Design review of a minibinder against transcription factor E

The target is the HTH TFE/IIEalpha-type domain of transcription factor E from Staphylothermus marinus.

Target sequence: MYGEKAKKVLLHIIRSGGIVAEETLGKDIGMKSNEARKILQQLADEAILRYKTGRVGDKTLHLWILNIDQIE

Starting binder sequence: PSKYAKLLRKKYSRIMKKEAKKSGLRGLLYDAADEAVKEKSDEDVLAAAKGPGSSRAEFLKSLLYIAFGEIVDEADEEIKSS

In silico complex, binder last:
């Protein structure tokens, strides 16, 4: 169930240079925000992604970053 | 040169698909990276292929660097400077 959607998320992250903002990901790939967040968290639980907060002006962004060091 | 790049793409795709079968969500990473490499130029593929040689982990990293284009650290710096 998650396989096809998880691949879609990963492909988008890779095409985006290895980082995405949670706030735009669902819109960009046509996925509901809570569904996208669930997939992102599952990927982070496996150490495929890492989570980081970033700031743009006064706004805090929820960033998900490919954990390339875990390829070893 | 394009013939060599074609052979490298086939070899690397086969390896990535093999890794995709071994790992659950981690396998999906390799599957997605394999698909993303199709969008890269032969020059990008050839540049990555001159990577580390014998270590499988370093070899797979080279393929993911082809797929990425840019590294995460640059995006982090943009956010702080904005």
């Amino acid at each position: 169930m998650y396989g096809e959607k998880a691949k879609k998320v990963l492909l988008h992250i890779i095409r985006s240079g290895g980082i995405v903002a949670e706030e735009t990901l669902g819109k960009d790939i046509g996925m509901k925000s809570n569904e996208a967040r669930k997939i992102l968290q599952q990927l982070a639980d496996e150490a495929i992604l890492r989570y980081k907060t970033g700031r743009v002006g006064d706004k805090t962004l929820h960033l998900w970053i490919l954990n390339i060091d875990q390829i070893e | 040169p394009s013939k060599y790049a074609k052979l490298l793409r086939k070899k690397y795709s086969r390896i990535m698909k093999k890794e995709a079968k071994k790992s659950g969500l981690r396998g999906l990473l390799y599957d997605a990276a394999d698909e993303a490499v199709k969008e890269k130029s032969d020059e990008d593929v050839l540049a990555a292929a001159k990577g580390p040689g014998s270590s499988r982990a370093e070899f797979l990293k080279s393929l993911l660097y082809i797929a990425f284009g840019e590294i995460v650290d640059e995006a982090d710096e943009e956010i702080k400077s904005s």

All structures and binding effects here are computed, not measured, and may be mistaken.

Round 1 makes the binder edits Lys61→Arg and Phe68→Met, and predicted affinity increases. Both sit in helix 4. Position 61 moves its contact from target Ile71 to Ile68. Met68 keeps the phenylalanine's contacts with target Ile14, Leu66 and Ile68 and also reaches Gly17. A flexible side chain may fit this hydrophobic patch better than a rigid ring, though neither edit is tested alone. Both enter the baseline.

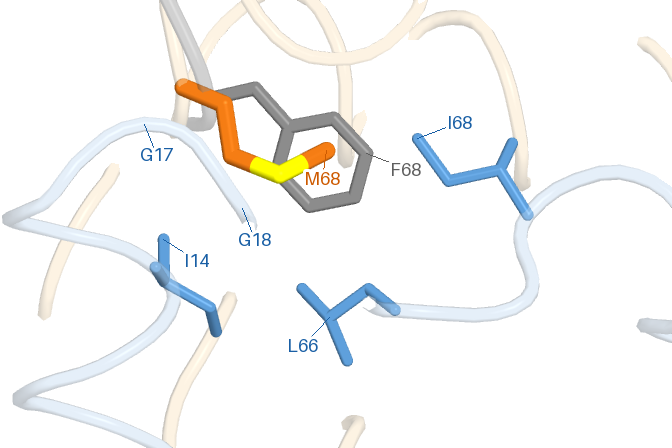
Phe68→Met beside target Ile14, Gly17, Leu66 and Ile68, with the old side chain gray, the new one orange and target residues blue. These views use one predicted model apiece and draw its polar contacts as dashes; the discussion ignores those that don't recur across predictions.

Round 2 tries Ile79→Tyr in helix 5 and Ser82→Gln at the C-terminus, and predicted binding is about the same. Ile79 lies against target Ile19 and Leu63, whereas Tyr79 finds no lasting partner, nor does either residue at 82. Gains elsewhere, including binder Leu64 against target Ile68, may offset the loss. The baseline stays.

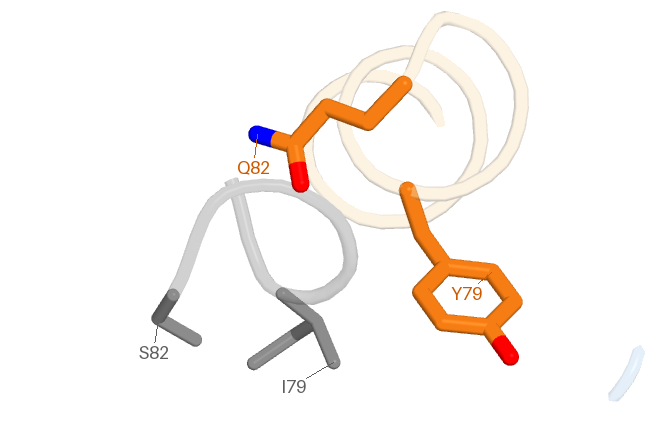
Ile79→Tyr and Ser82→Gln, with the old binder overlaid on the new pose and no target residue near enough to draw.

Round 3 combines Ala32→Met, Leu60→Tyr, Val72→Tyr and Asp76→Trp, and comes out far behind in the prediction. The model cannot place this binder reliably, so only the old contacts offer clues. Ala32 in helix 2 sits against target Leu10 and Leu11, where methionine may not fit, and tryptophan cannot reproduce the salt bridge from Asp76 to target Arg50. Every edit adds bulk, but none can be singled out, and all are dropped.

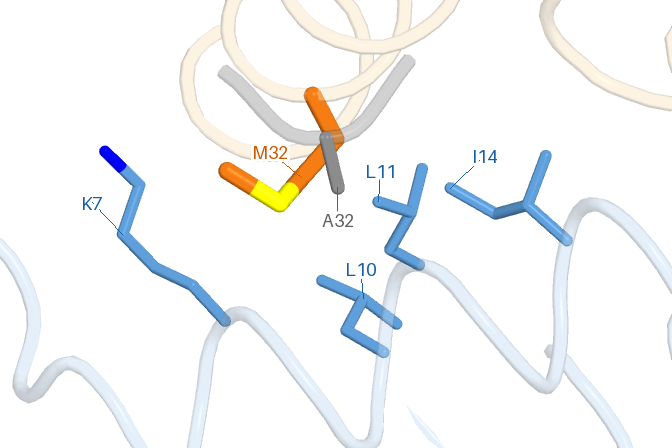
Ala32→Met with target Lys7, Leu10, Leu11 and Ile14.

In round 4, Arg26→Leu, Ala48→Tyr, Ala57→Gly and Arg61→Lys leave predicted affinity essentially unchanged. Leu26 and Gly57 only graze target Ile48 and Glu72, respectively, where their predecessors rested firmly, and binder position 48 stays off the interface. Lys61 holds target Ile68 and adds Asp69, suggesting that either long, positive side chain can serve in this setting. No edit is kept.

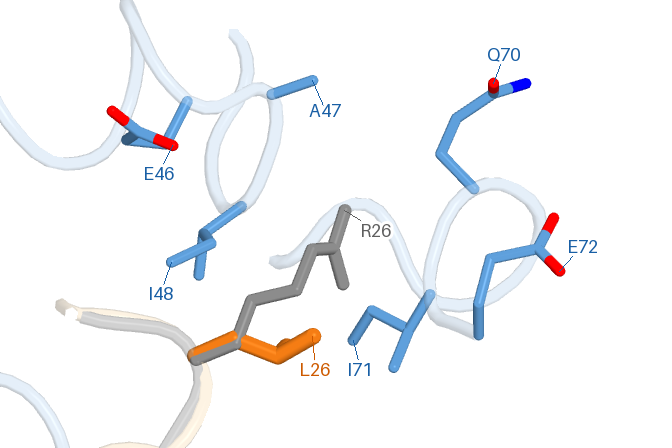
Arg26→Leu with target Glu46, Ile48, Ile71 and Glu72.

Round 5 brings Val37→Ile, Ile79→Tyr, Lys80→Arg and Ser82→Gln, and the modelled interaction gets stronger. The contacts do not explain why: none of the new residues steadily touches the target, and position 79 again gives up target Ile19 and Leu63. Since the edits at 79 and 82 were neutral together in round 2, the gain probably involves Ile37 in helix 2, Arg80 in helix 5, or both. All four join the baseline.

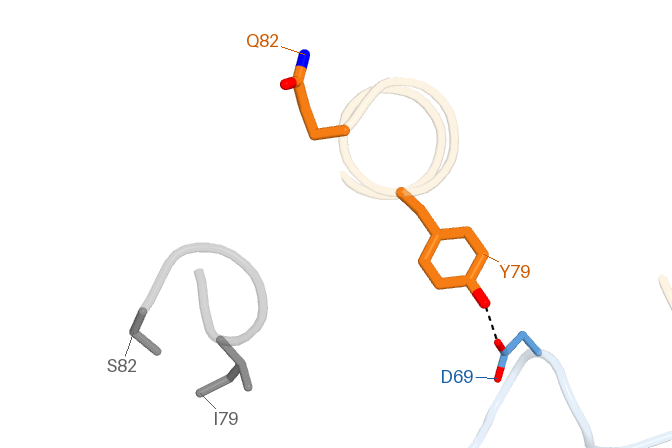
Ile79→Tyr and Ser82→Gln with target Asp69, the old binder overlaid on the new pose.

Round 6 makes two loop edits, Lys40→Arg and Pro52→Ala, and finishes level with the baseline in the prediction. Neither original residue engages the target. Arg40 merely brushes target Ile14 and Arg15, and Ala52 remains out of contact, consistent with peripheral roles. The pair is set aside.

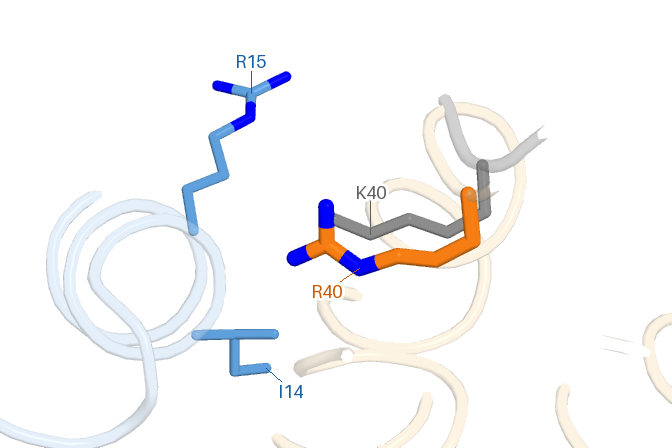
Lys40→Arg near target Ile14 and Arg15.

Round 7 tests Arg26→Leu, Glu35→Asp, Glu70→Lys and Tyr79→Met, with no clear change in predicted binding. Leucine gives up the hydrogen bond from Arg26 to the backbone of target Glu46. The shorter Asp35 retains the salt bridge to target Lys7 but no longer lies against Leu11. Lys70, at a previously unengaged loop position, hydrogen-bonds to the backbone of target Gly17, while position 79 remains without a partner. Gains and losses may cancel, and the baseline stands.

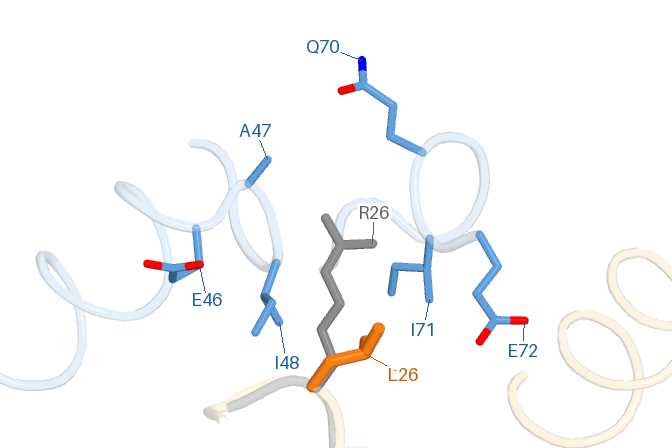
Arg26→Leu among target Glu46, Ala47, Ile48, Gln70, Ile71 and Glu72.

With Lys10→Arg in helix 1 and Lys40→Arg in a loop, round 8 is about as likely to bind as the baseline, by the model. Both edits preserve charge, and neither position has a stable target contact before or after. They are not adopted.

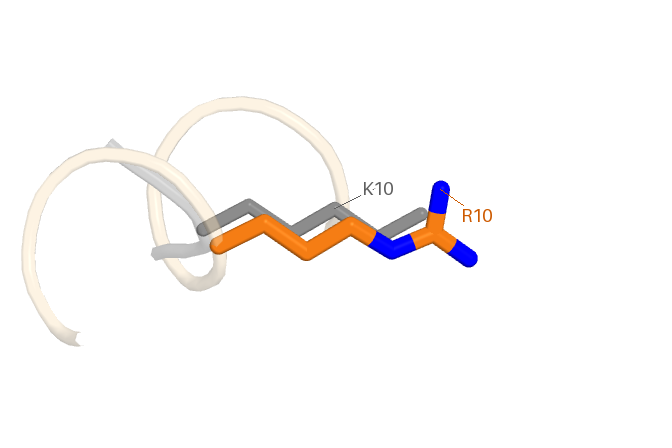
Lys10→Arg, with no target residue close enough to show.

Round 9 introduces Leu64→Phe and Tyr65→Phe in helix 4, which are predicted to impair binding. Leu64 only skims target Ile71, whereas Phe64 presses against both Ile68 and Ile71. Position 65 keeps its contact with target Ile68 without the hydroxyl. Nearby, however, binder Arg61 loses target Ile68 and binder Met68 loses target Leu66. The new ring may crowd its neighbors, although the missing hydroxyl could also matter. Both edits are discarded.

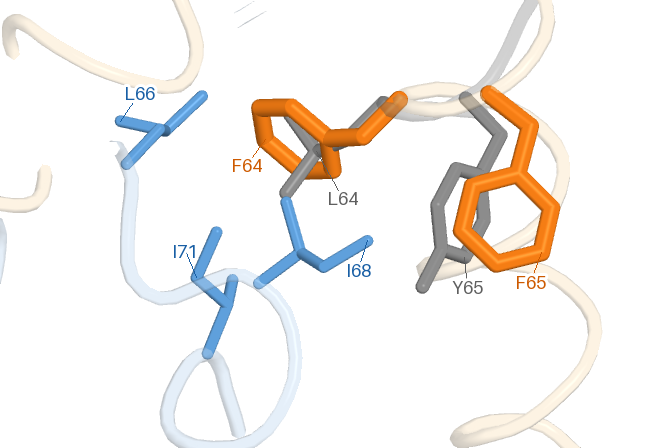
Leu64→Phe and Tyr65→Phe with target Leu66, Ile68 and Ile71.

Round 10 applies Tyr30→Phe, Lys40→Arg, Pro52→Ala and Ile71→Pro, and comes out ahead in the prediction. Phe30 in helix 2 stays against target Ile71, a nonpolar partner suited to a ring without a hydroxyl. In the loops, Pro71 and Arg40 make new, faint contacts with target Gly17 and Arg15, respectively, and Ala52 makes none. Elsewhere, binder Glu35 gains a salt bridge to target Arg15, Ala36 meets target Ile14, and Arg26 trades contact with target Ile48 for a hydrogen bond to the backbone of target Glu72.

Because the edits at 40 and 52 were neutral in round 6, Phe30 or Pro71 probably contributes, the proline perhaps by stiffening its loop. All four are carried into the baseline.

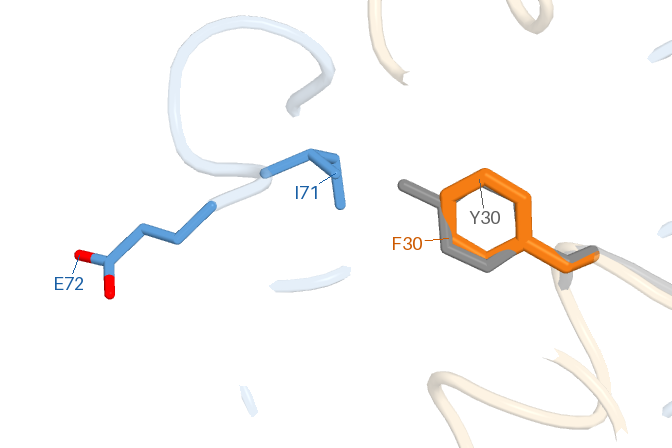
Tyr30→Phe beside target Ile71 and Glu72.

Round 11 makes Glu35→Leu, Glu39→Tyr, Val72→His and Arg80→Glu, and predicted affinity decreases sharply. In helix 2, Leu35 still touches target Leu11 but cannot form salt bridges with Lys7 and Arg15, and Tyr39 loses its position's bridge to target Arg15. His72 gives up valine's backbone hydrogen bond with target Gly17 and its contact with Ile19, while position 80 loses only glancing contacts. The binder shifts, and its Asp31 loses the bridge to target Lys7 too. Lost charge pairing is a plausible cause, though the loop edit may share responsibility. The baseline is retained.

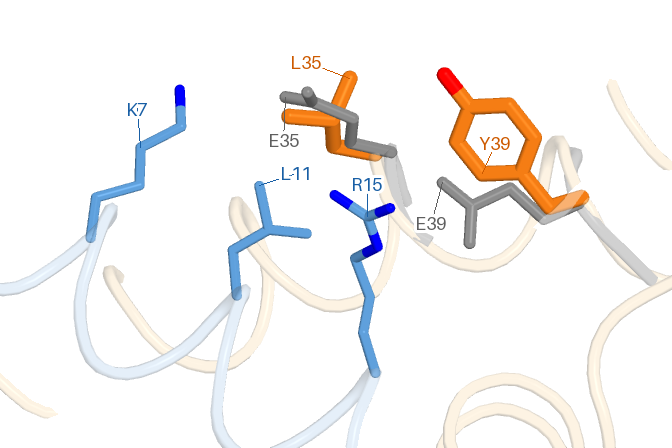
Glu35→Leu and Glu39→Tyr with target Lys7, Leu11 and Arg15.

In round 12, with Leu28→Val, Asp31→Trp, Met68→Tyr and Glu74→Trp, the modelled interaction gets much weaker. The tryptophans find surfaces to lean on but forfeit the salt bridges from Asp31 to target Lys7 and from loop residue Glu74 to target Arg50. Tyr68 leaves target Ile14, Leu66 and Ile68 and hydrogen-bonds to the backbone of target Arg15. The whole binder moves, taking Val28 from target Gly3 to Ala6, Lys7 and Leu10. The new contacts apparently cannot replace the old ones, and nothing is carried forward.

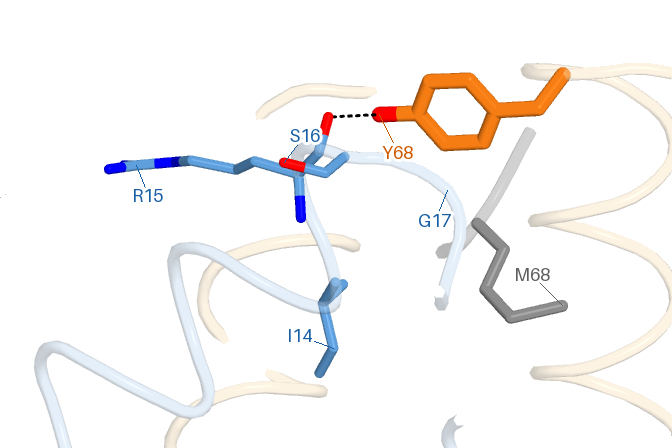
Met68→Tyr with target Ile14, Arg15, Ser16 and Gly17, the old binder overlaid on the new pose.

Round 13 tries Leu28→Ala, Ala33→Leu, Arg61→Lys and Met68→Phe, giving a design far less likely to bind, by the model. The binder again sits differently. In helix 2, Ala28 meets target Ala6 and Lys7 instead of Gly3, and Leu33 presses on target Ile14 and Ile71, where alanine only grazed Ile14. Lys61 keeps target Ile68 but loses Asp69 and Ile71, and Phe68 leaves target Leu66 and Ile68. The starting design's Phe68 reached both, so the ring alone is unlikely to explain this, and the size changes in helix 2 may contribute. The edits are rejected.

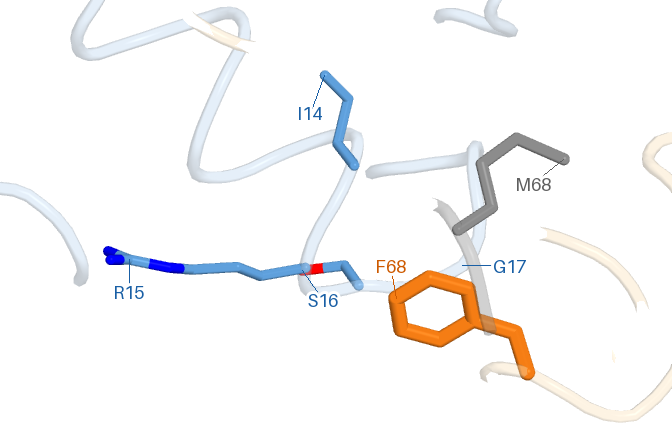
Met68→Phe with target Ile14, Arg15, Ser16 and Gly17, the old binder superimposed on the new pose.

Round 14 pairs Arg61→Val with Glu74→Ile and is predicted to impair binding severely. Arg61 spans target Ile68, Asp69 and Ile71 and hydrogen-bonds to the backbone of the last, which the short valine scarcely reaches. Ile74 touches target Ile19, Lys52, Leu63 and Ile65 but sacrifices the salt bridge to Arg50. Binder Glu35 also loses its bridges to target Lys7 and Arg15. Broader nonpolar contact seems a poor exchange for these polar links, though the two edits' effects cannot be separated. Neither is kept.

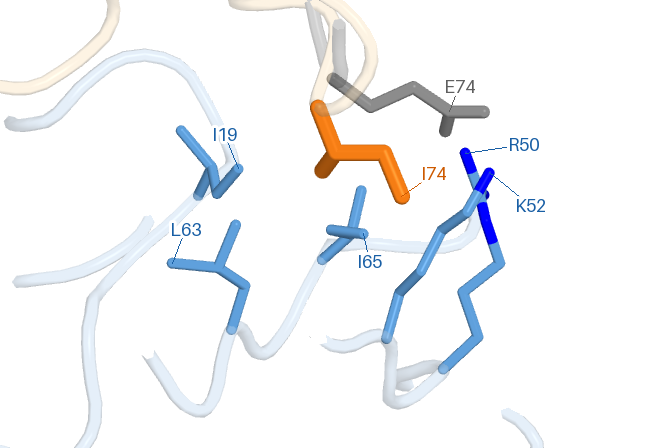
Glu74→Ile among target Ile19, Arg50, Lys52, Leu63 and Ile65.

The best design is the round 10 baseline, which has a confidently modelled interface and comes out far ahead of the start in the prediction. It carries Tyr30→Phe, Val37→Ile, Lys40→Arg, Pro52→Ala, Lys61→Arg, Phe68→Met, Ile71→Pro, Ile79→Tyr, Lys80→Arg and Ser82→Gln.

Final binder sequence: PSKYAKLLRKKYSRIMKKEAKKSGLRGLLFDAADEAIKERSDEDVLAAAKGAGSSRAEFLRSLLYIAMGEPVDEADEEYRSQ

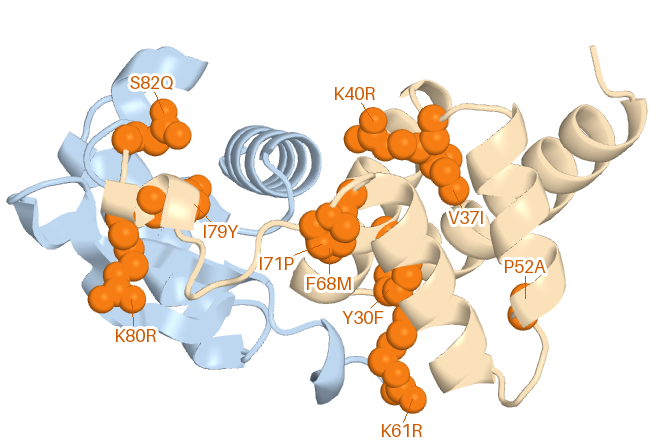
The final complex, with the target pale blue, the binder pale orange and side chains that differ from the start as orange spheres.

The predictions favor a binder that covers this target's hydrophobic surface and pairs with its positive charges. On helix 2, that means nonpolar Leu25, Leu29 and Phe30 facing target Leu43, Leu10 and Ile71, with small residues at 32, 33 and 36. Acidic residues at 31, 35 and 39 meet target Lys7 and Arg15. On helix 4, the favored set is a long, positive Arg61, a moderately sized Leu64, Tyr65 and a flexible Met68, together covering target Ile14, Leu66, Ile68 and Ile71. In the following loop, Val72 pairs its backbone with target Gly17, and Glu74 supplies an acid for target Arg50. Binder positions 26 and 79 appear more tolerant.

The predictions disfavor replacing the salt-bridging acids with hydrophobic residues, shortening position 61 to valine, and adding bulk at 32, 33, 64 or 72. Each preference is inferred from edits made in groups, so each deserves a test on its own.